# Minibinder variants against a DUF306 domain-containing protein

The target was a DUF306 domain-containing protein from Verrucomicrobiota.

Target sequence: MPVVMKSQFTAIIRWTACLLALALTRAAPALGQEASKIDSFETAPLTFGFSSSDGDYHLVQASWDLQKWVTVGQYPGSGKPAKFNDLRGQLGKAHFYRVFTKSEPFPDGLLDREWKLIAFHEADEIIRPKTGRKHTLNLDRNGKITGWNDCNRYFGSFKLEKGNWLKFGKGFGSTLMLCMTGSLDFVFFESLKTSKGFEVDGDKLKLYYGDNAEHWMEFRKND

Starting binder: MEEIKKKIKKLAKQILDSGVSEERKKELLEELKKLEKQLPYPYPVVIDEKDGNVKEVTLARRK

Predicted starting complex, target first:
């Protein structure tokens, strides 16, 4: 992404100029962040701590309306206090959290199932793969990711770091077919490489990406 | 500011009450949205699932 070359990720390039201006020239928010505000532009995520015991398994859930709750962190108990950092870029002024404690692992369905990409959400834009193109991921309990990236099969590794960061390994192995024109294959891999926090709600997965976690990929269970 | 926080915690407790009608919940949620717009910074609220009480969380300070 040449600041000089205008970062032309496949999806971002289709929406030239405006995202570049917003993302790269936000110097005013970072440098002149509403000088009179107490809570200027934050560089650290929202955090809180909670108790953790060996043998327990903790879910951190979040809600904007106290009605719909999504899982945003998963923590095996360690006997030491745990710390949650919200790694999503879409935080409102008032929002609610709860810590749900269970004795069985991974109750939320994130692992061992196939997720199919529905859309990328970047600023005011929703970018969808063309009909018939598939971008999938499956996260297994051994830390492996597999799936389709358009016309190519891929695999790699992941960690659920500190309970809420779906962090993917340095590189993906992939078949090397040349996909049809308009493929989002490059954008899909680049988005995974900058992944941050996530939300899981039964059939729905949001995976936040980008330098400030301001973008997110929308997935659905692939049934 | 502290008054707004108290109202938000009270609303959260009311919204979580299992005896509240769906129509009343809609009204309370609209009031909640109005109050959150008055906040100058994020106000996270943690709800203790063991006792059902609403608890406040201190925001992380920037370094």
């Amino acid at each position: 992404m040449p600041v000089v070359m205008k970062s032309q990720f496949t999806a971002i390039i289709r929406w030239t100029a405006c995202l570049l201006a917003l993302a790269l020239t936000r110097a005013a928010p970072a440098l002149g962040q509403e000088a009179s505000k107490i809570d200027s532009f934050e560089t650290a995520p929202l955090t809180f701590g909670f108790s953790s015991s060996d043998g327990d398994y903790h879910l951190v859930q979040a809600s904007w309306d106290l009605q719909k709750w999504v899982t945003v962190g998963q923590y095996p108990g360690s006997g030491k206090p745990a710390k949650f950092n919200d790694l999503r870029g879409q935080l409102g002024k008032a929002h609610f959290y709860r810590v749900f404690t269970k004795s069985e692992p991974f109750p939320d369905g994130l692992l061992d199932r196939e997720w199919k990409l529905i859309a990328f959400h970047e600023a005011d834009e929703i970018i969808r793969p063309k009909t018939g193109r598939k971008h999938t991921l499956n996260l297994d309990r051994n830390g492996k990711i597999t799936g389709w990236n358009d016309c190519n099969r891929y695999f790699g590794s992941f960690k659920l770091e500190k309970g809420n960061w779906l962090k993917f390994g340095k590189g993906f192995g992939s078949t090397l077919m040349l996909c049809m024109t308009g493929s989002l294959d490059f954008v899909f891999f680049e988005s995974l490489k900058t992944s941050k926090g996530f939300e899981v709600d039964g059939d729905k997965l949001k995976l936040y990406y980008g330098d400030n976690a301001e973008h997110w990929m929308e997935f659905r269970k692939n049934d | 500011m502290e008054e707004i926080k108290k109202k938000i915690k009270k609303l959260a407790k009311q919204i979580l009450d299992s005896g509240v009608s769906e129509e009343r919940k809609k009204e309370l949620l609209e009031e909640l949205k109005k109050l959150e717009k008055q906040l100058p910074y994020p106000y996270p609220v943690v709800i203790d699932e063991k006792d059902g009480n609403v608890k406040e969380v201190t925001l992380a300070r920037r370094k």

All structures and binding outcomes here were predicted by computation, with no measurements behind them.

## 1. Lys33 to Phe

The starting binder served as the first template. Changing its Lys33 to Phe, in the second helix, gave a much higher predicted affinity. The lysine had no stable partner, whereas the ring lay against target His95 and Phe96. The binder shifted: its Leu29 reached target Phe96 as its Ile8 left that residue, and its Ile47 gained packing with target Arg98 and a backbone hydrogen bond to Val99. A nonpolar residue probably suited this aromatic patch better than a charged one. This design became the template.

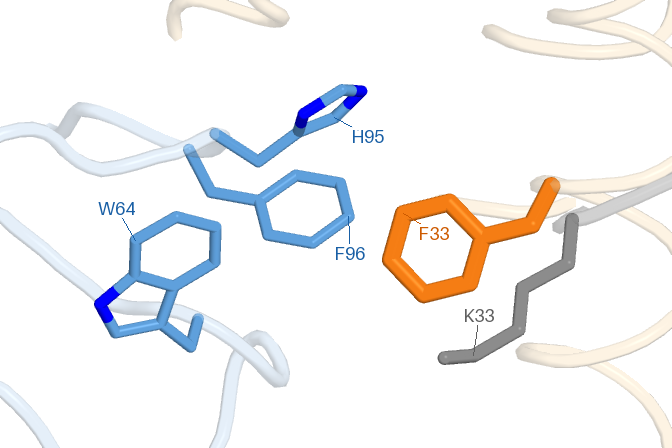
Lys33 to Phe with target Trp64, His95 and Phe96, the old binder overlaid on the new pose (old side chain gray, new orange, target residues blue). Only one of the repeated predictions is pictured each time, with dashes for its possible hydrogen bonds; the description keeps to bonds found in a majority of the models.

## 2. Lys50 to Asn

Lys50 to Asn, in the binder's first strand, was predicted to impair binding. Lysine had rested against target Thr101, which the shorter asparagine hardly reached. The pose also moved, and binder Glu49 lost its salt bridge to target Arg98. The edit was dropped.

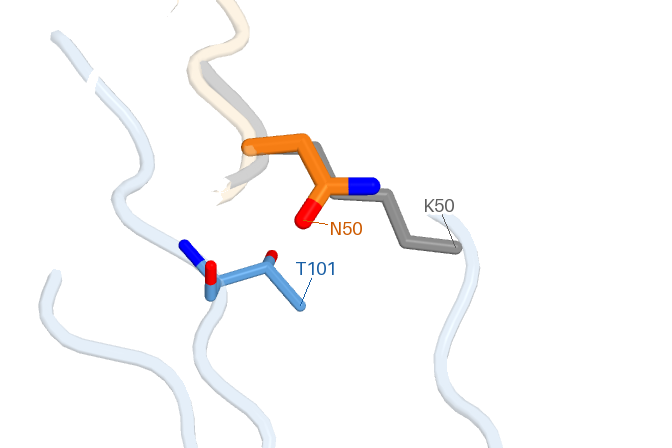
Lys50 to Asn beside target Thr101, with the old binder overlaid on the new pose.

## 3. Arg62 to Met

Predicted affinity was essentially unchanged by Arg62 to Met, in the binder's terminal loop. Arginine had touched target Phe41 while sitting near the like charge of target Lys93; methionine met target Leu46 instead. One contact seemed to substitute for the other, and the template kept Arg62.

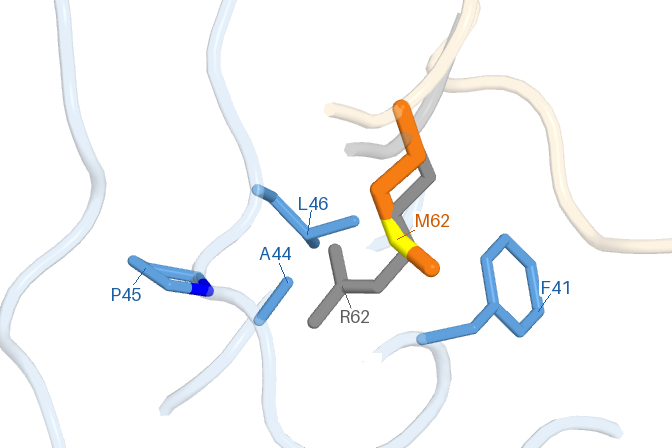
Arg62 to Met with target Phe41, Ala44, Pro45 and Leu46, both side chains shown in the new pose.

## 4. Phe33 to Val

With Phe33 to Val in the second helix, the design was about level with the template by the score. Valine did not keep the ring's contacts with target His95 and Phe96, although binder Val46 picked up target Tyr97 as the pose adjusted. The gain in design 1 may therefore have owed more to replacing lysine with a nonpolar residue than to the ring itself. Phe33 stayed.

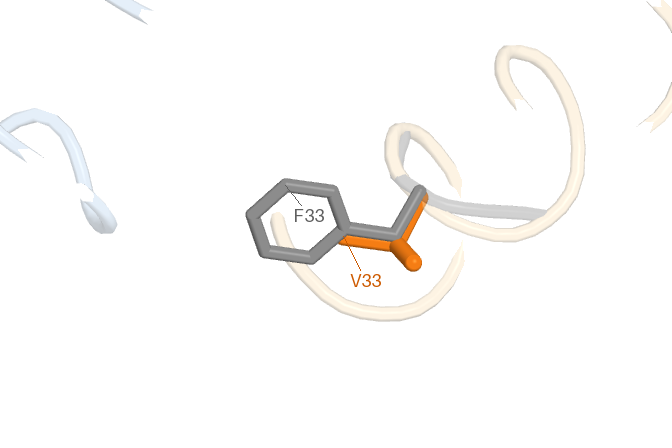
Phe33 to Val, overlaid in the new pose, with no target residue near enough to draw.

## 5. Val45 to Asn

Replacing Val45 with Asn in the binder's first strand made predicted affinity much lower. Both residues formed backbone hydrogen bonds with target His95 and Tyr97 and lay against Phe96, so the contacts alone did not explain the loss. Plausibly, a polar amide was costly to bury there, and asparagine also favors strand geometry less than valine. The template retained Val45.

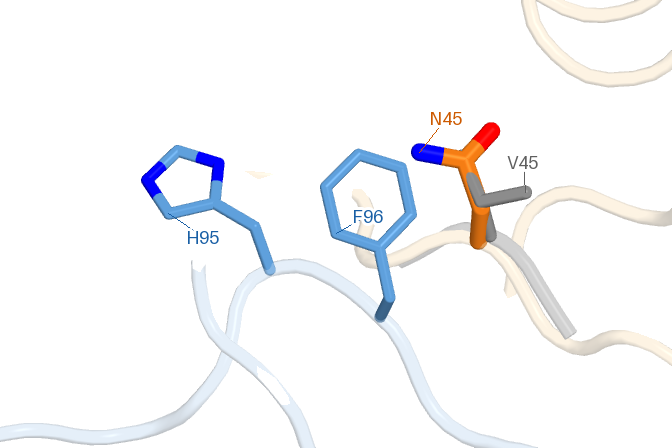
Val45 to Asn beside target His95 and Phe96.

## 6. Val46 to Phe

Val46 to Phe, one step along the same strand, had little effect on predicted binding. Valine had contacted target Phe48, while the larger ring met target Ile38, with the binder in a different pose. That rearrangement made it hard to tell whether the original site had room for a ring. The edit was not carried forward.

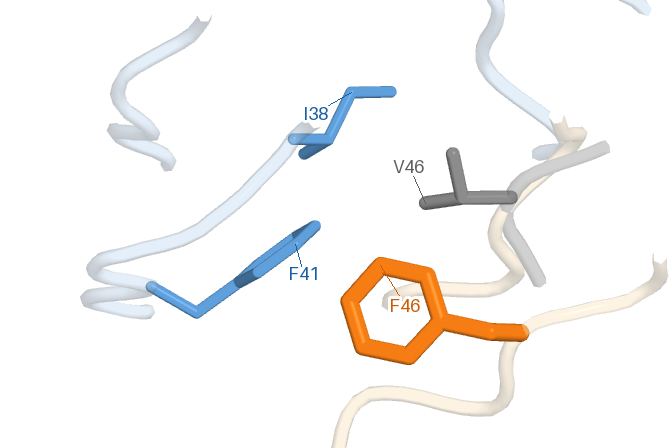
Val46 to Phe with target Ile38 and Phe41, the old binder superposed on the new pose.

## 7. Leu29 to Phe

The design carrying Leu29 to Phe, in the second helix, was probably inferior by the score. The ring kept leucine's contacts with target Asp65 and Phe96 and added Leu66, but binder Phe33 came away from target His95. The extra bulk may have nudged the helix out of place. Leu29 was kept.

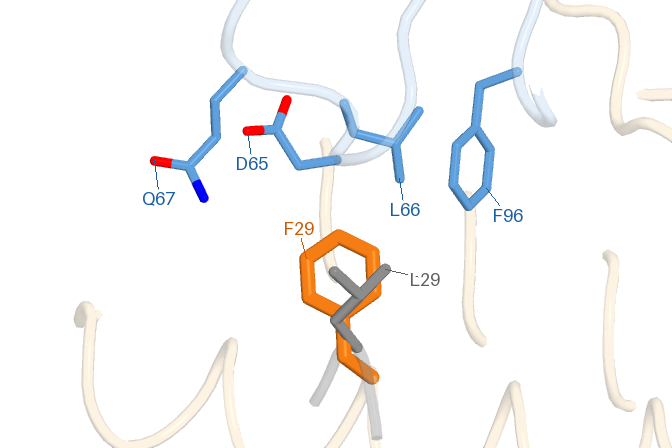
Leu29 to Phe among target Asp65, Leu66, Gln67 and Phe96.

## 8. Glu36 to Val

Glu36 to Val, further along the binder's second helix, was predicted to impair binding severely. Glutamate had leaned on target His95 and formed a hydrogen bond to it. The variant could not be placed reliably, so its contacts were unknown. A valine side chain cannot hydrogen-bond and is less suited to a helix, and either could have mattered. The template stood.

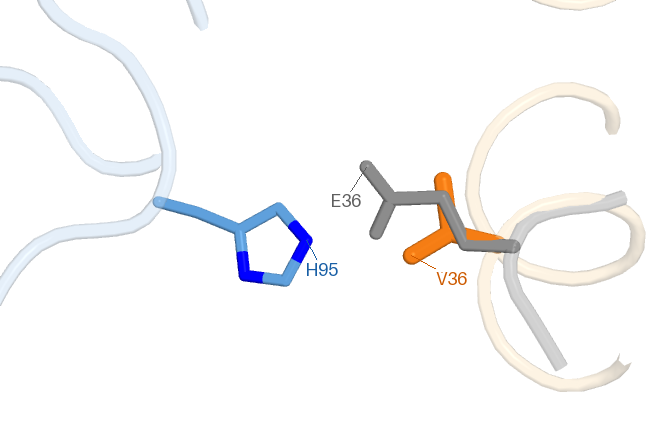
Glu36 to Val near target His95, with the variant superposed on the earlier design's pose.

## 9. Glu36 to Phe

At the same position, Glu36 to Phe gave a lower predicted affinity than the template. The ring settled on target Phe96, giving up the hydrogen bond and packing with His95, and binder Leu29 lost its own contact with that phenylalanine. Added hydrophobic surface apparently did not replace what glutamate offered the histidine. Glu36 remained.

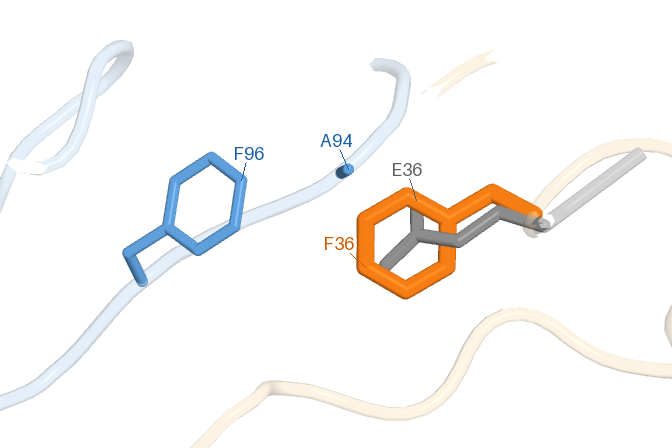
Glu36 to Phe with target Ala94 and Phe96, the old binder overlaid on the new pose.

## 10. Lys50 to Val

Changing binder Lys50 to Val produced a design that was inferior by the score. Like asparagine before it, valine only grazed target Thr101. Since a polar and a nonpolar replacement both fell short, lysine's reach or its charge seemed to matter at this strand position. The edit was set aside.

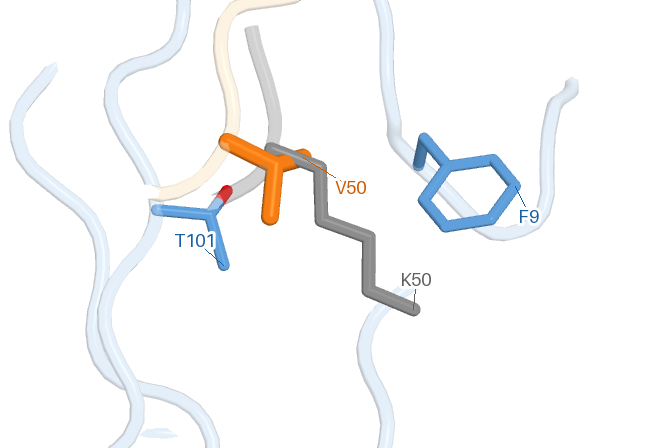
Lys50 to Val with target Phe9 and Thr101, both side chains shown in the new pose.

## 11. Val57 to Ile

Val57 to Ile, in the binder's second strand, was predicted to improve binding. Neither residue made a lasting contact with the target, but the pose shifted and binder Tyr43 gained a backbone hydrogen bond to target His95. The effect was presumably indirect, perhaps through the extra carbon adjusting the binder's own packing. This design, with Phe33 and Ile57, became the template.

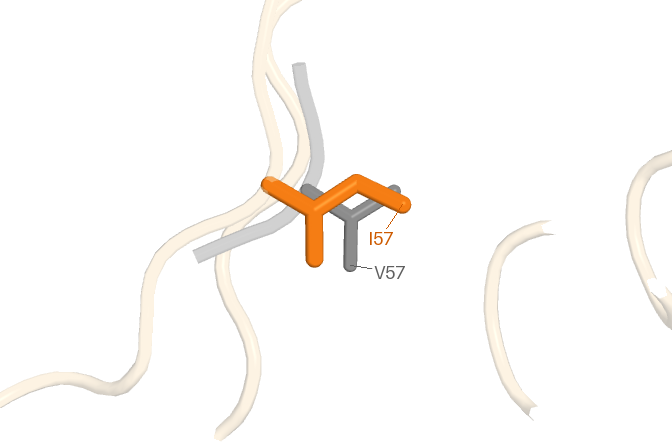
Val57 to Ile, with no target residue within drawing range.

## 12. Tyr43 to Ile

Predicted affinity was lower after Tyr43 to Ile, in the loop leading into the binder's first strand. The recently gained backbone hydrogen bond to target His95 disappeared, and isoleucine found no consistent contact of its own. Branching close to the main chain may have changed the loop's preferred shape. The template kept Tyr43.

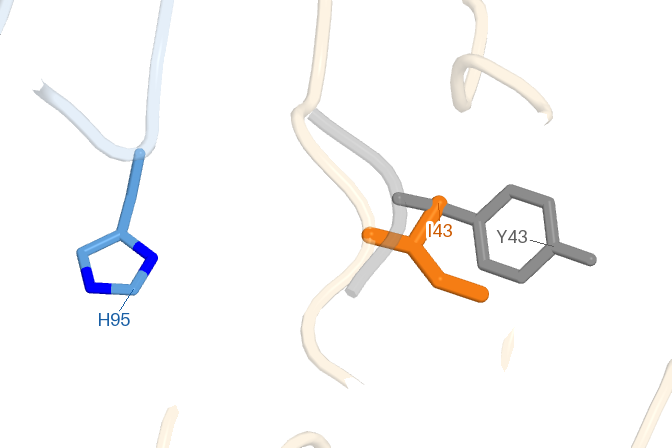
Tyr43 to Ile near target His95.

## 13. Glu49 to Arg

Glu49 to Arg, a charge reversal in the binder's first strand, was far inferior by the score. Glutamate had formed a salt bridge with target Arg98, lain against Arg98 and Phe100, and paired its backbone with Val99 and Thr101. No dependable pose emerged for the variant. Repulsion between the new arginine and target Arg98 was a likely cause, and the edit was discarded.

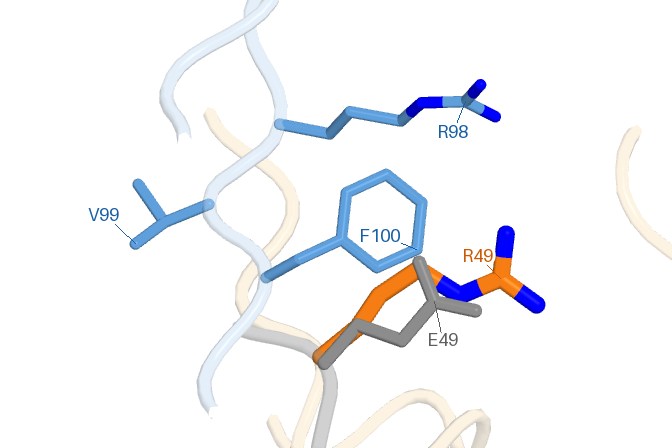
Glu49 to Arg with target Arg98, Val99 and Phe100.

## 14. Glu49 to Ile

Editing binder Glu49 to Ile left predicted affinity about where it was. Isoleucine preserved the packing with target Arg98 and Phe100 and the backbone bonds to Val99 and Thr101. The salt bridge was gone, and binder Lys50 lost both its salt bridge to target Asp56 and its contact with Thr101. A negative charge thus appeared dispensable here, perhaps because a strand-favoring, nonpolar residue offset those losses. Glu49 stayed in the template.

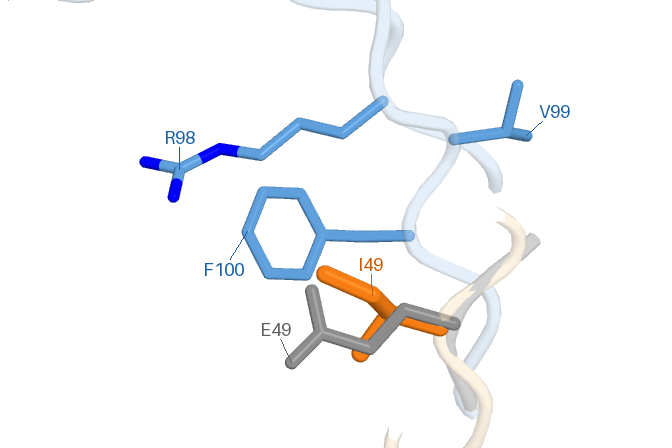
Glu49 to Ile with target Arg98, Val99 and Phe100.

## 15. Lys37 to Ala

Lys37 to Ala, late in the binder's second helix, made no appreciable difference by the score. Neither side chain engaged the target consistently, and alanine is well suited to helices, which fitted a neutral result despite some movement of the pose. The template was unchanged.

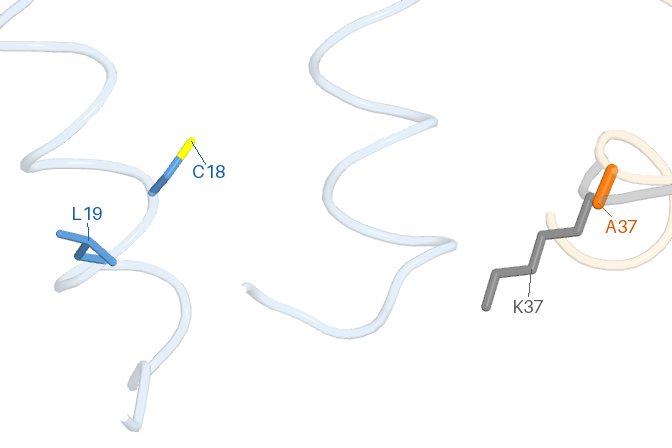
Lys37 to Ala with target Cys18 and Leu19.

## 16. Pro40 to Gln

In the loop after the binder's second helix, Pro40 to Gln was predicted to impair binding. The pose moved, but neither residue held a target contact that could account for the result. Proline's rigidity may have helped position the helix relative to the first strand. Pro40 was retained.

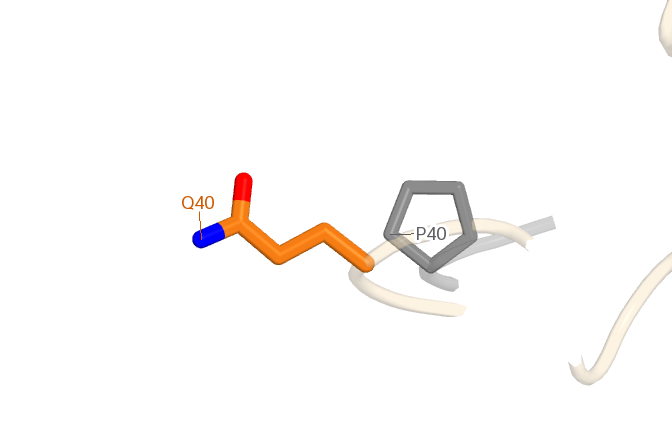
Pro40 to Gln, with no target residue close enough to appear.

## 17. Glu36 to Phe

Glu36 to Phe, now made on the template containing Ile57, again gave a lower predicted affinity. Glutamate's packing against target His95 was exchanged for ring contacts with Ala94 and Phe96, and binder Tyr43 lost its backbone hydrogen bond to that histidine. On both templates, then, the decline accompanied lost contact with target His95. The edit was not adopted.

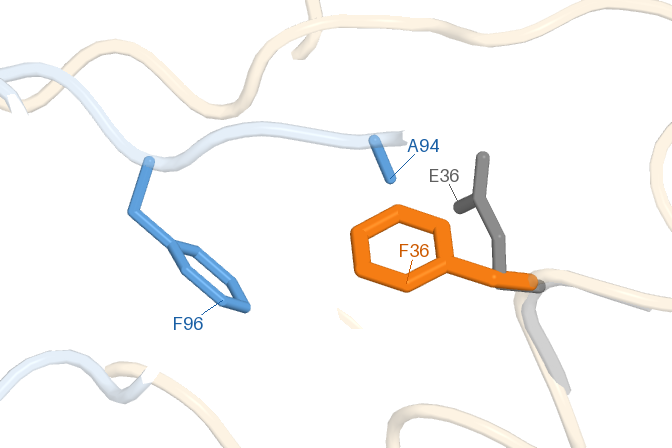
Glu36 to Phe beside target Ala94 and Phe96, the old binder superposed on the new pose.

## 18. Ala60 to Leu

Ala60 to Leu, in the binder's terminal loop, was superior by the score. Alanine had only brushed target Leu46, whereas leucine reached target Phe48, and binder Arg62 gained contact with target Phe41 as the pose adjusted. The longer nonpolar side chain probably covered this hydrophobic patch more fully. The edit was carried forward.

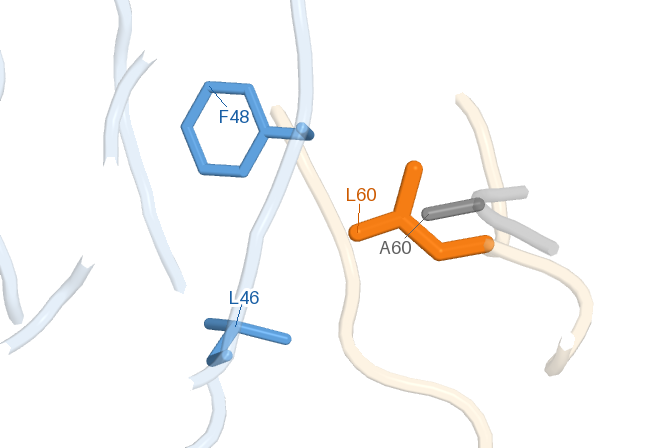
Ala60 to Leu with target Leu46 and Phe48.

## The best design and what the target favored

Design 18 was the best overall, combining Lys33 to Phe, Val57 to Ile and Ala60 to Leu. Its predicted affinity was much higher than that of the starting binder, and its interface was modelled with confidence.

Final binder: MEEIKKKIKKLAKQILDSGVSEERKKELLEELFKLEKQLPYPYPVVIDEKDGNVKEITLLRRK

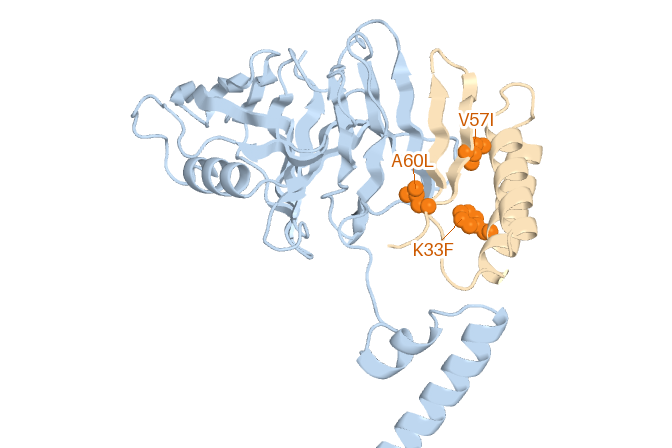
The whole final complex, with the target pale blue, the binder pale orange and the side chains that differ from the start as orange spheres.

The predictions favored a binder that paired a strand with the target's His95 to Thr101 segment, through the backbones of binder Val45, Ile47, Glu49 and Asp51. Along that binder strand, position 45 strongly preferred valine to polar asparagine. Position 49 accepted glutamate or isoleucine beside target Arg98, and position 50 did better with lysine than with either shorter residue tried.

Nonpolar packing surrounded the strand pair. Binder Leu29, Leu32 and Phe33 gathered around target Phe96, with valine also serving at 33, while binder Ile15 and Leu16 covered target Leu66. Binder Val46 and Leu60 met target Phe48, where leucine at 60 outranked alanine. Target His95 favored a polar partner, binder Glu36. Binder Pro40 and Ile57 were preferred without direct contact, and Tyr43 with a backbone hydrogen bond, possibly all through the binder's shape. Binder positions 37, 46 and 62 tolerated the single replacement each received.

The predictions argued most strongly against lysine at binder position 33, valine at 36, asparagine at 45 and arginine at 49. They also gave no general reward for aromatic bulk, since phenylalanine was unfavorable at 36 and probably at 29.